Student: A proline in a loop between helices marks this site on an Rrf2 family transcriptional regulator from Ferruginibacter sp.

The target is: MISKACQYAIRAVIFLASKADDKIKLNVKQIAKEIDAPEAFTAKTLQLLNKHKIITSLKGPYGGFFIEDYQMDTPIIDIVNAIDGLQIFTACGLGLKQCFAAHPCAFHDIYTVLRNSLQKAFEKTTIRKLAKKIENGTHFLSGIQTKKK

The starting binder, a nanobody numbered sequentially along its chain, is: QVQLVESGGGSVQAGGSLRLSCAASGKTNTIRAMGWFRQAPGKEREGVAALRVLTGETYYADSVKGRFTVSLDNAKNTVYLQMNSLKPEDTALYYCAASRIYPDDELSPSEYDYWGQGTQVTVSA

Here is the predicted structure of the unmutated complex.
């Protein structure tokens, strides 16, 4: 499965995308609050996303992080690559060290089908598509908060 | 917002080799797949070889497997097609193409957004 770091990265990107029409630039503190993550962790994540050109940063007192229109069409798999790499899409099934091409088991075949379907879903799903679903109020980036913080 | 310029075409005798180049410029970070396509007179445009930029995975038409090699130089934003053991039936106008999406069929022309002008390859018997 994708890492916690990658889950937070996707949530941060979609939050920024939801502000793209308003041309709002957001700082680390604002983004960290929205995704409910430590500021230092969020800063590292945003720098990595910027390095891969998934998001854009502007320095200075009126700067911040934002998503340009061309970046809105970025597939989610590109975020996964930037944070985790692609091992989730190439690894053999977890828990079977002897599951490889020369010695496949029944679980290997089933796992390969599911893994390929996940990869296709991440390739076809863009930042723009997910931001639209959040903006319409039909889907959510966060669960219902049950913790009295 | 991507421009593609092919080069390296020409005439060669059967059994010979050619190397095609395609330089990409503009917003090249949005390219997710690149490929080579060809069209002989009176025939439909067909996929020859392609690669996925993210993984480097390559795809070949059955007719060119073992003879052609597609490769990418990310530093130069340039894709190459090394064509060995050329046959007269390889004679065609060769196009470079790029896609902003990850194709379902990397050899399908319909999945590509940007196209070069083409470079002629002629193979004499």
């Amino acid at each position: 499965m994708i890492s916690k770091a990658c889950q937070y990265a996707i949530r941060a990107v979609i939050f920024l995308a939801s502000k793209a029409d308003d041309k709002i630039k957001l700082n680390v503190k604002q983004i960290a609050k929205e995704i409910d993550a430590p500021e230092a962790f969020t800063a590292k994540t945003l720098q990595l996303l910027n390095k891969h050109k998934i998001i854009t940063s502007l320095k200075g007192p009126y700067g911040g992080f934002f998503i340009e229109d061309y970046q809105m069409d970025t597939p989610i798999i590109d975020i996964v690559n930037a944070i985790d790499g692609l091992q989730i899409f190439t690894a053999c099934g977890l828990g079977l060290k002897q599951c490889f091409a020369a010695h496949p088991c029944a679980f290997h075949d089933i796992y390969t089908v599911l893994r390929n379907s996940l990869q296709k879903a991440f390739e076809k799903t863009t930042i723009r598509k997910l931001a639209k679903k959040i903006e319409n109020g039909t889907h959510f980036l966060s669960g219902i908060q049950t913790k009295k913080k | 917002q991507v421009q593609l310029v092919e080069s390296g075409g020409g005439s060669v005798q059967a059994g010979g080799s050619l190397r095609l180049s395609c330089a990409a410029s503009g917003k090249t970070n949005t390219i997710r797949a690149m490929g080579w396509f060809r069209q002989a007179p009176g025939k439909e445009r067909e996929g020859v070889a392609a690669l996925r930029v993210l993984t480097g995975e390559t795809y070949y038409a059955d007719s060119v497997k073992g003879r052609f090699t597609v490769s990418l130089d990310n530093a130069k934003n340039t894709v190459y097609l090394q064509m060995n053991s050329l046959k007269p039936e390889d004679t065609a106008l060769y196009y470079c193409a790029a896609s902003r999406i990850y194709p379902d069929d990397e050899l399908s022309p319909s999945e590509y957004d940007y196209w070069g002008q083409g470079t002629q390859v002629t193979v004499s018997a």

How do the two meet?

Tutor: All three CDR loops touch a patch where target Pro75, Ile77 and Leu86 lie among charged residues. The structures and binding effects are all computed, with nothing measured in a laboratory. Each mutant is built on and compared with the template, meaning the best binder so far.

Student: In CDR3, Tyr102 rests on target Pro75, Ile77 and Glu123 and hydrogen-bonds to Asp78, while binder Asp104 forms a salt bridge with target Lys124. Is the binder improved by Tyr102 to Lys with Asp104 to Tyr?

Tutor: It appears not; predicted binding worsens greatly, and no reliable pose emerges. Putting a charge on a partly nonpolar patch could hurt, as could losing the salt bridge.

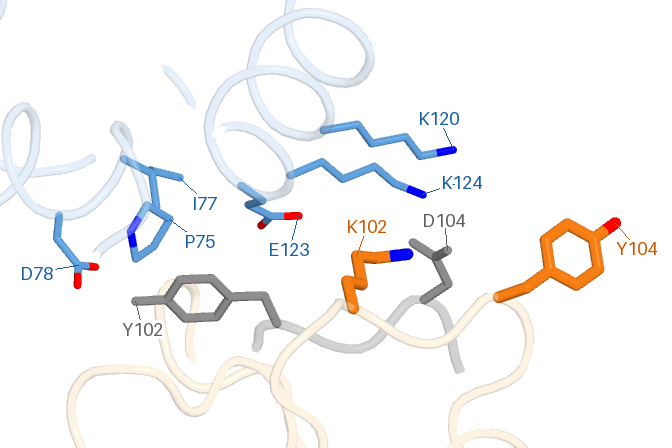
Tyr102 to Lys and Asp104 to Tyr, with old side chains gray, new ones orange, and target residues, including Pro75, Ile77 and Lys124, blue. In every panel, a dashed line is a polar contact in that particular model; the text follows the consensus of the predictions, so the two can differ.

Student: Asn29 in CDR1 touches target Lys53, and Leu54 in CDR2 nestles against target Ile77, Asn81 and Leu86. How would you characterise Asn29 to Tyr with Leu54 to Tyr?

Tutor: Unfavourable: modelled binding suffers, and the binder's placement becomes uncertain. Tyrosine may be too bulky for the leucine's niche, though either mutation could be responsible.

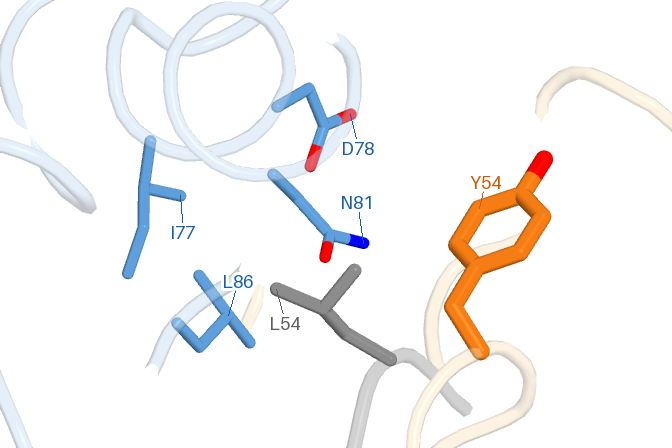
Leu54 to Tyr beside target Ile77, Asn81 and Leu86.

Student: Any binding penalty from Asn29 to His alone, at that contact with target Lys53?

Tutor: None is predicted, and no bonus either. Histidine keeps that contact and adds packing and a hydrogen bond with target Tyr70. The extra contacts bring no evident gain, so the template stays.

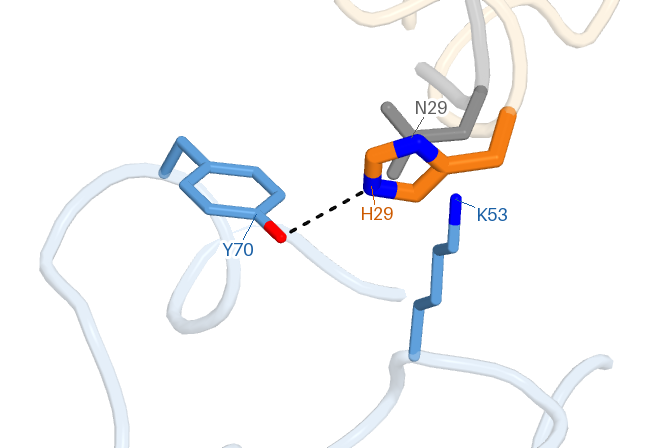
Asn29 to His with target Lys53 and Tyr70.

Student: Arg32 in CDR1 lies against target Pro75 and pairs with Asp78. Would a mutant with Arg32 to Lys, plus Tyr102 to Phe and Asp104 to Glu at those CDR3 contacts, bind better or worse?

Tutor: Worse than the template, by prediction. The salt bridges and ring packing survive, but phenylalanine cannot hydrogen-bond to target Asp78. That loss, or the altered reach of the charged side chains, may be the cost.

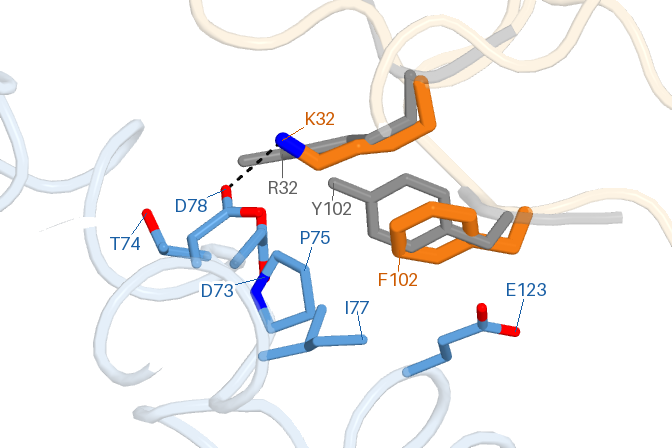
Tyr102 to Phe and Arg32 to Lys around target Pro75, Ile77 and Asp78.

Student: Would you expect Leu54 to Val, against target Ile77 and Leu86, and Asp104 to Asn, opposite target Lys124, to loosen the hold?

Tutor: Yes, the predicted hold loosens sharply, leaving no dependable pose. Valine has less reach and asparagine has no charge, so both contacts may weaken.

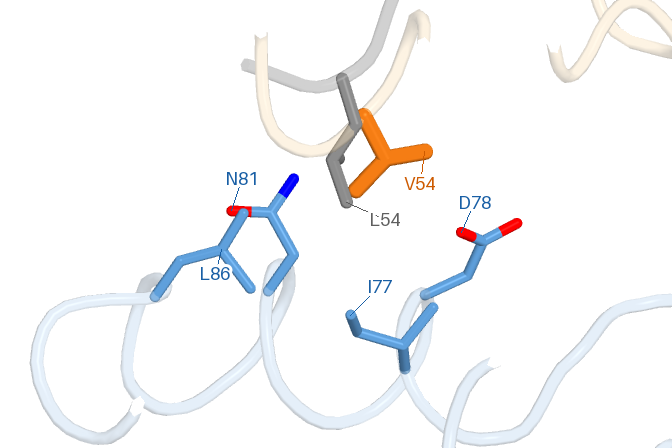
Leu54 to Val near target Ile77, Asn81 and Leu86.

Student: Is the binder improved by Asn29 to Ser, beside target Lys53, with Tyr102 to Ala, over target Pro75 and Ile77?

Tutor: It appears not; computed binding is far worse, with no convincing arrangement. Removing the ring plausibly uncovers that patch, although the serine's share is unknown.

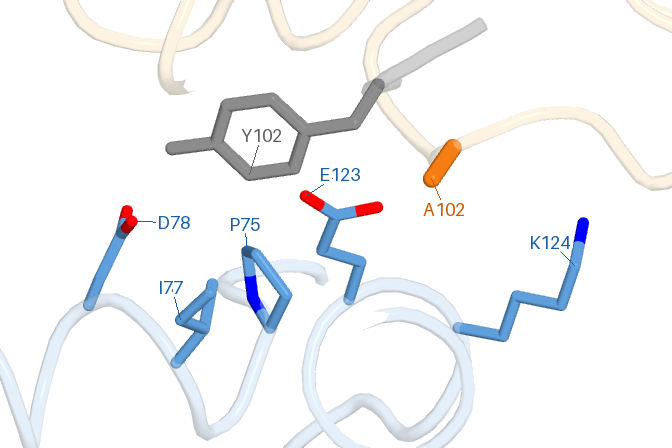
Tyr102 to Ala facing target Pro75, Ile77 and Glu123.

Student: What is the effect of Asn29 to Phe with Arg32 to Asn, where CDR1 meets target Lys53, Pro75 and Asp78?

Tutor: Very unfavourable: predicted binding suffers badly, and the docking is unresolved. Asparagine cannot replace the salt bridge to target Asp78, which may contribute.

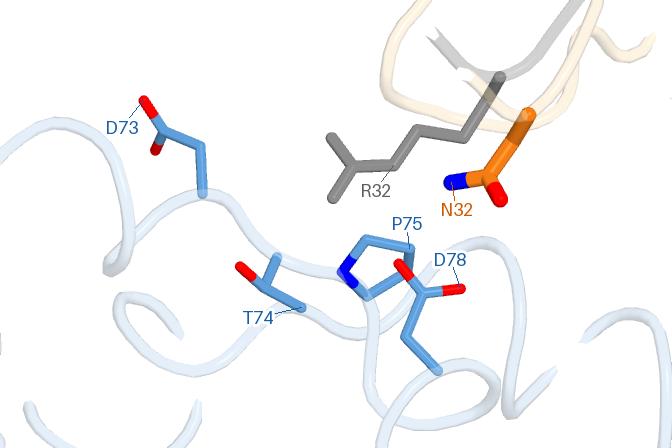
Arg32 to Asn near target Asp73, Pro75 and Asp78.

Student: Any penalty from Tyr102 to Asn with Asp104 to Gly, replacing partners of target Pro75 and Lys124?

Tutor: Yes, a large predicted penalty, and no trustworthy pose. Ring and charge vanish together, and glycine may also make CDR3 floppier.

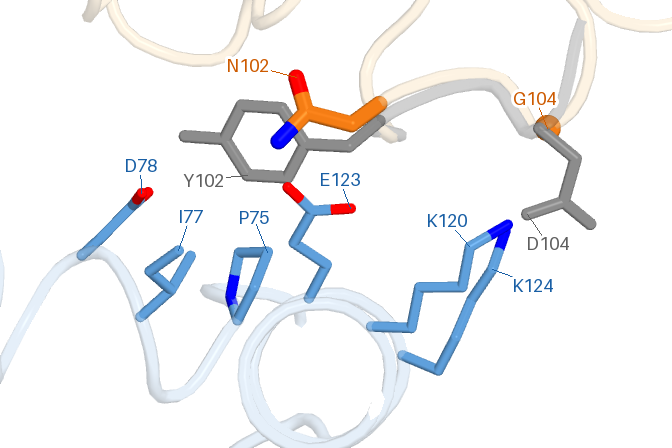
Tyr102 to Asn and Asp104 to Gly, laid onto the template's pose, by target Pro75, Ile77 and Lys124.

Student: Lys27 in CDR1 leans on target Tyr70, while Thr55 in CDR2 only grazes target Leu86. Would Lys27 to Glu, Asn29 to Ser and Thr55 to Val together bind better or worse?

Tutor: Far worse in the prediction, with no settled binding mode. Reversing a charge near a fairly acidic site is one possible cause, but the three effects cannot be separated.

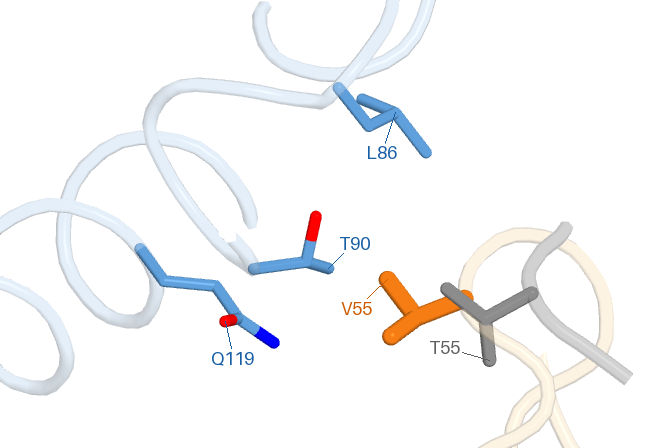
Thr55 to Val among target Leu86, Thr90 and Gln119.

Student: Would Lys27 to Tyr, at target Tyr70, with Tyr102 to Leu, at target Pro75 and Ile77, loosen the hold?

Tutor: Yes, the modelled hold loosens greatly, and the pose is doubtful. Leucine may be a poor substitute for a flat ring, or tyrosine may not suit position 27.

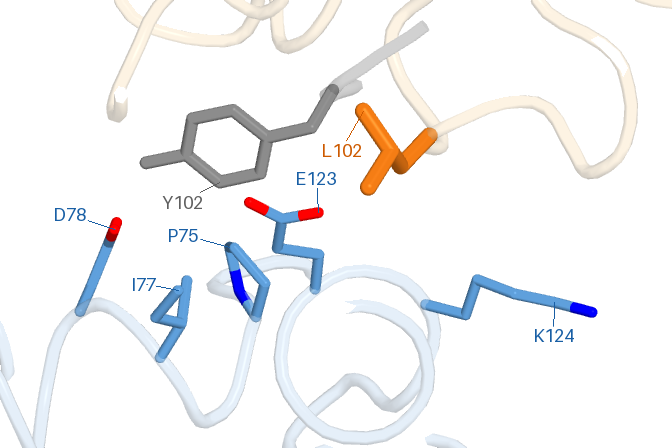
Tyr102 to Leu beside target Pro75, Ile77 and Glu123.

Student: Is the binder improved by Lys27 to Arg alone, against target Tyr70?

Tutor: It appears so; predicted binding improves, and this mutant becomes the template. Arginine touches the same tyrosine, and its flat, charged end may lie better against the ring.

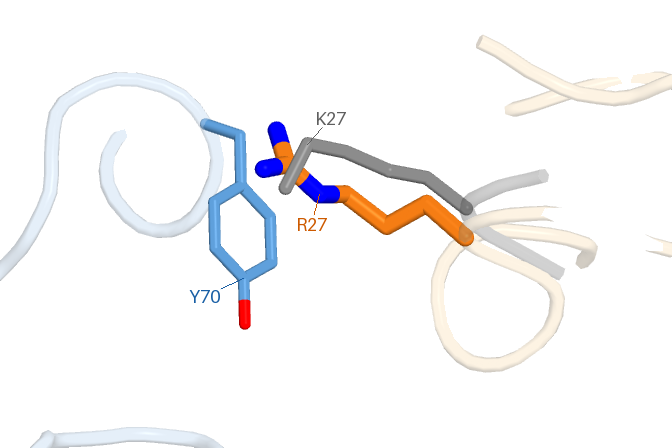
Lys27 to Arg next to target Tyr70.

Student: Ala33 in CDR1 makes no lasting target contact, and Arg52 in CDR2 forms a salt bridge with target Glu123. How would you characterise Ala33 to Val with Arg52 to Lys?

Tutor: Favourable: computed binding improves, and both join the template. Lys52 keeps the bridge. Binder Glu57 gains a hydrogen bond to target Gln119, though it also nears the like-charged Glu123. Binder Tyr102 loses its hydrogen bond to target Asp78, so that bond seems dispensable here. The loops may be settling differently.

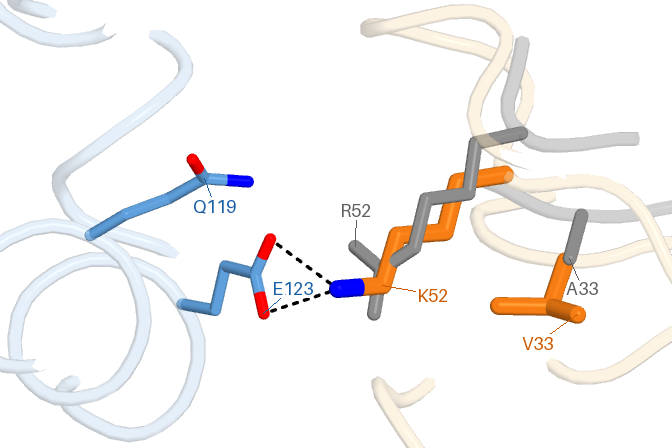
Arg52 to Lys and Ala33 to Val, with target Gln119 and Glu123.

Student: Any penalty from Arg27 to Ile, on target Tyr70, with Glu57 to Tyr, where CDR2 bonds to target Gln119?

Tutor: Yes, a heavy one is predicted. Ile27 loses steady contact, and Tyr57 touches target Gln119 without the hydrogen bond. Either loss could matter.

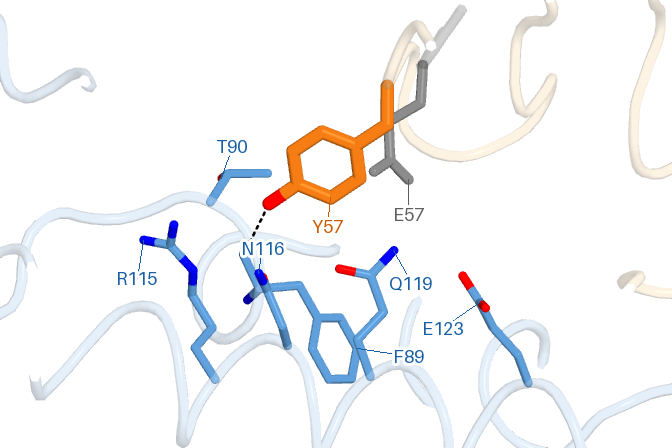
Glu57 to Tyr near target Phe89, Gln119 and Glu123.

Student: Would Leu54 to Ile, in its niche of target Ile77, Asn81 and Leu86, with Glu57 to His, at target Gln119, bind better or worse?

Tutor: Far worse than the template, as modelled. Ile54 retains only target Leu86, and His57 makes no stable contact. Branching close to the backbone may fit poorly at 54, as with valine, though neither substitution appears alone.

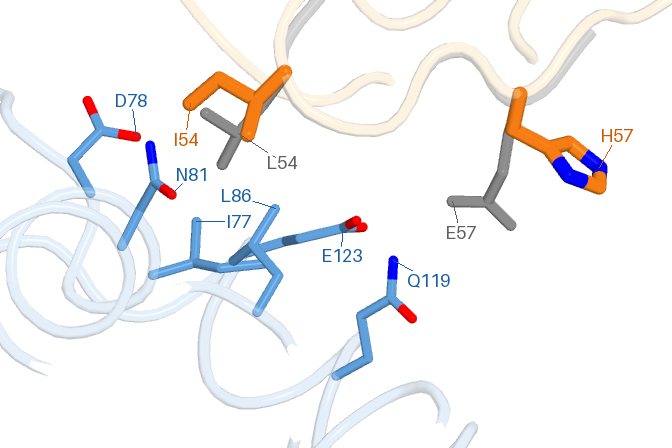
Leu54 to Ile and Glu57 to His with target Ile77, Asn81, Leu86 and Gln119.

Student: Binder Arg27 meets target Tyr70, and binder Asp104 pairs with target Lys124. Binder Tyr102 keeps its packing and now has a backbone hydrogen bond with that lysine. Would Arg27 to Ser, Tyr102 to Ile and Asp104 to Ala loosen the hold?

Tutor: Yes, the expected hold is much weaker, with no clear pose. Probably too many supports go at once.

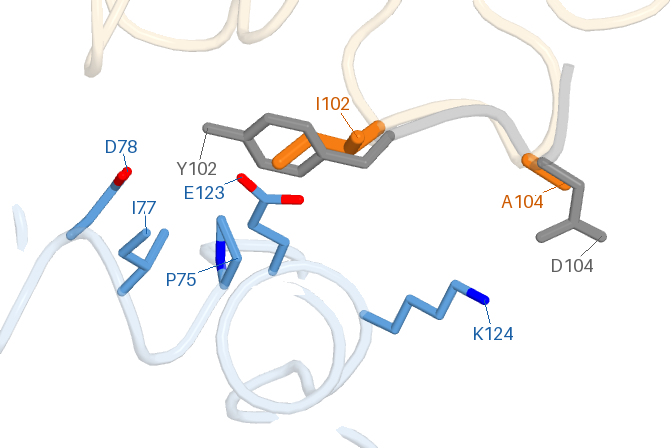
Tyr102 to Ile and Asp104 to Ala by target Pro75, Ile77 and Lys124.

Student: Binder Asn29 now just brushes target Lys53 and Tyr70, binder Glu57 bonds to target Gln119 near Glu123, and Ser99 in CDR3 has no regular target contact. Is the binder improved by Asn29 to His, Glu57 to Asn and Ser99 to Ala?

Tutor: It appears so; predicted binding improves, and all three enter the template. His29 presses against target Lys53 and Tyr70, hydrogen-bonding to the tyrosine. Asn57 keeps the bond to target Gln119 without a negative charge. Binder Lys52 now also rests on target Glu123, while binder Arg100 forms a salt bridge with target Asp73, which binder Ile101 touches too. Relieved repulsion is a plausible reason, since His29 alone is neutral in the starting binder, but no single mutation can take the credit.

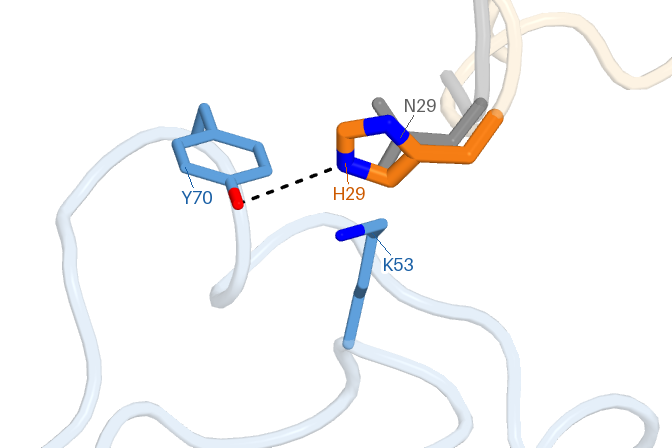
Asn29 to His alongside target Lys53 and Tyr70.

Student: With binder Lys52 both touching and pairing with target Glu123, what is the effect of Lys52 to Arg?

Tutor: Unfavourable: predicted binding suffers, so lysine stays. Arginine makes the same contacts, which leaves the difference unexplained, but this isolates a preference for lysine in this template.

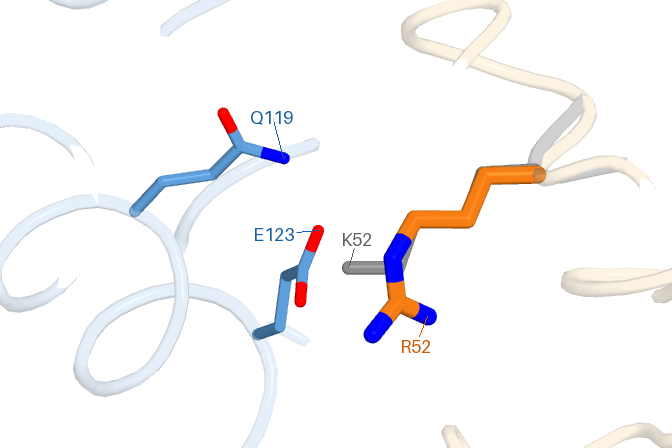
Lys52 to Arg with target Gln119 and Glu123.

Student: Which design is best overall?

Tutor: The one carrying Lys27 to Arg, Asn29 to His, Ala33 to Val, Arg52 to Lys, Glu57 to Asn and Ser99 to Ala. It is predicted to bind far better than the start, with a confidently modelled interface.

Its sequence is: QVQLVESGGGSVQAGGSLRLSCAASGRTHTIRVMGWFRQAPGKEREGVAALKVLTGNTYYADSVKGRFTVSLDNAKNTVYLQMNSLKPEDTALYYCAAARIYPDDELSPSEYDYWGQGTQVTVSA

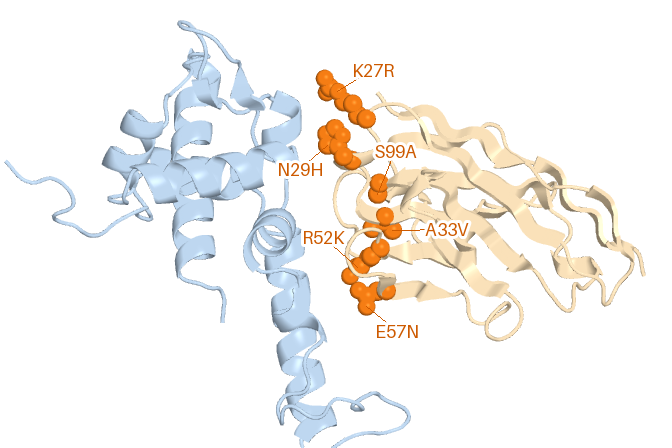
The whole final complex, with the target pale blue, the binder pale orange and side chains that differ from the start as orange spheres.

Student: So what does this target want from a binder?

Tutor: The predictions favour a nonpolar centre, with binder Tyr102 over target Pro75 and Ile77, and binder Leu54 against target Ile77, Asn81 and Leu86. Around it they favour complementary charges: binder Arg32, Lys52, Arg100 and Asp104 facing target Asp78, Glu123, Asp73 and Lys124, respectively. Binder Arg27, His29 and Thr30 gather around target Tyr70, while the binder's neutral, polar Thr55 and Asn57 hydrogen-bond to target Gln119.

The clearest preferences, from single mutations, are arginine over lysine at 27 and lysine over arginine at 52. Less directly, since the mutations come in groups, the predictions argue against replacing Tyr102, reshaping Leu54, removing salt bridges or leaving an acid beside target Glu123.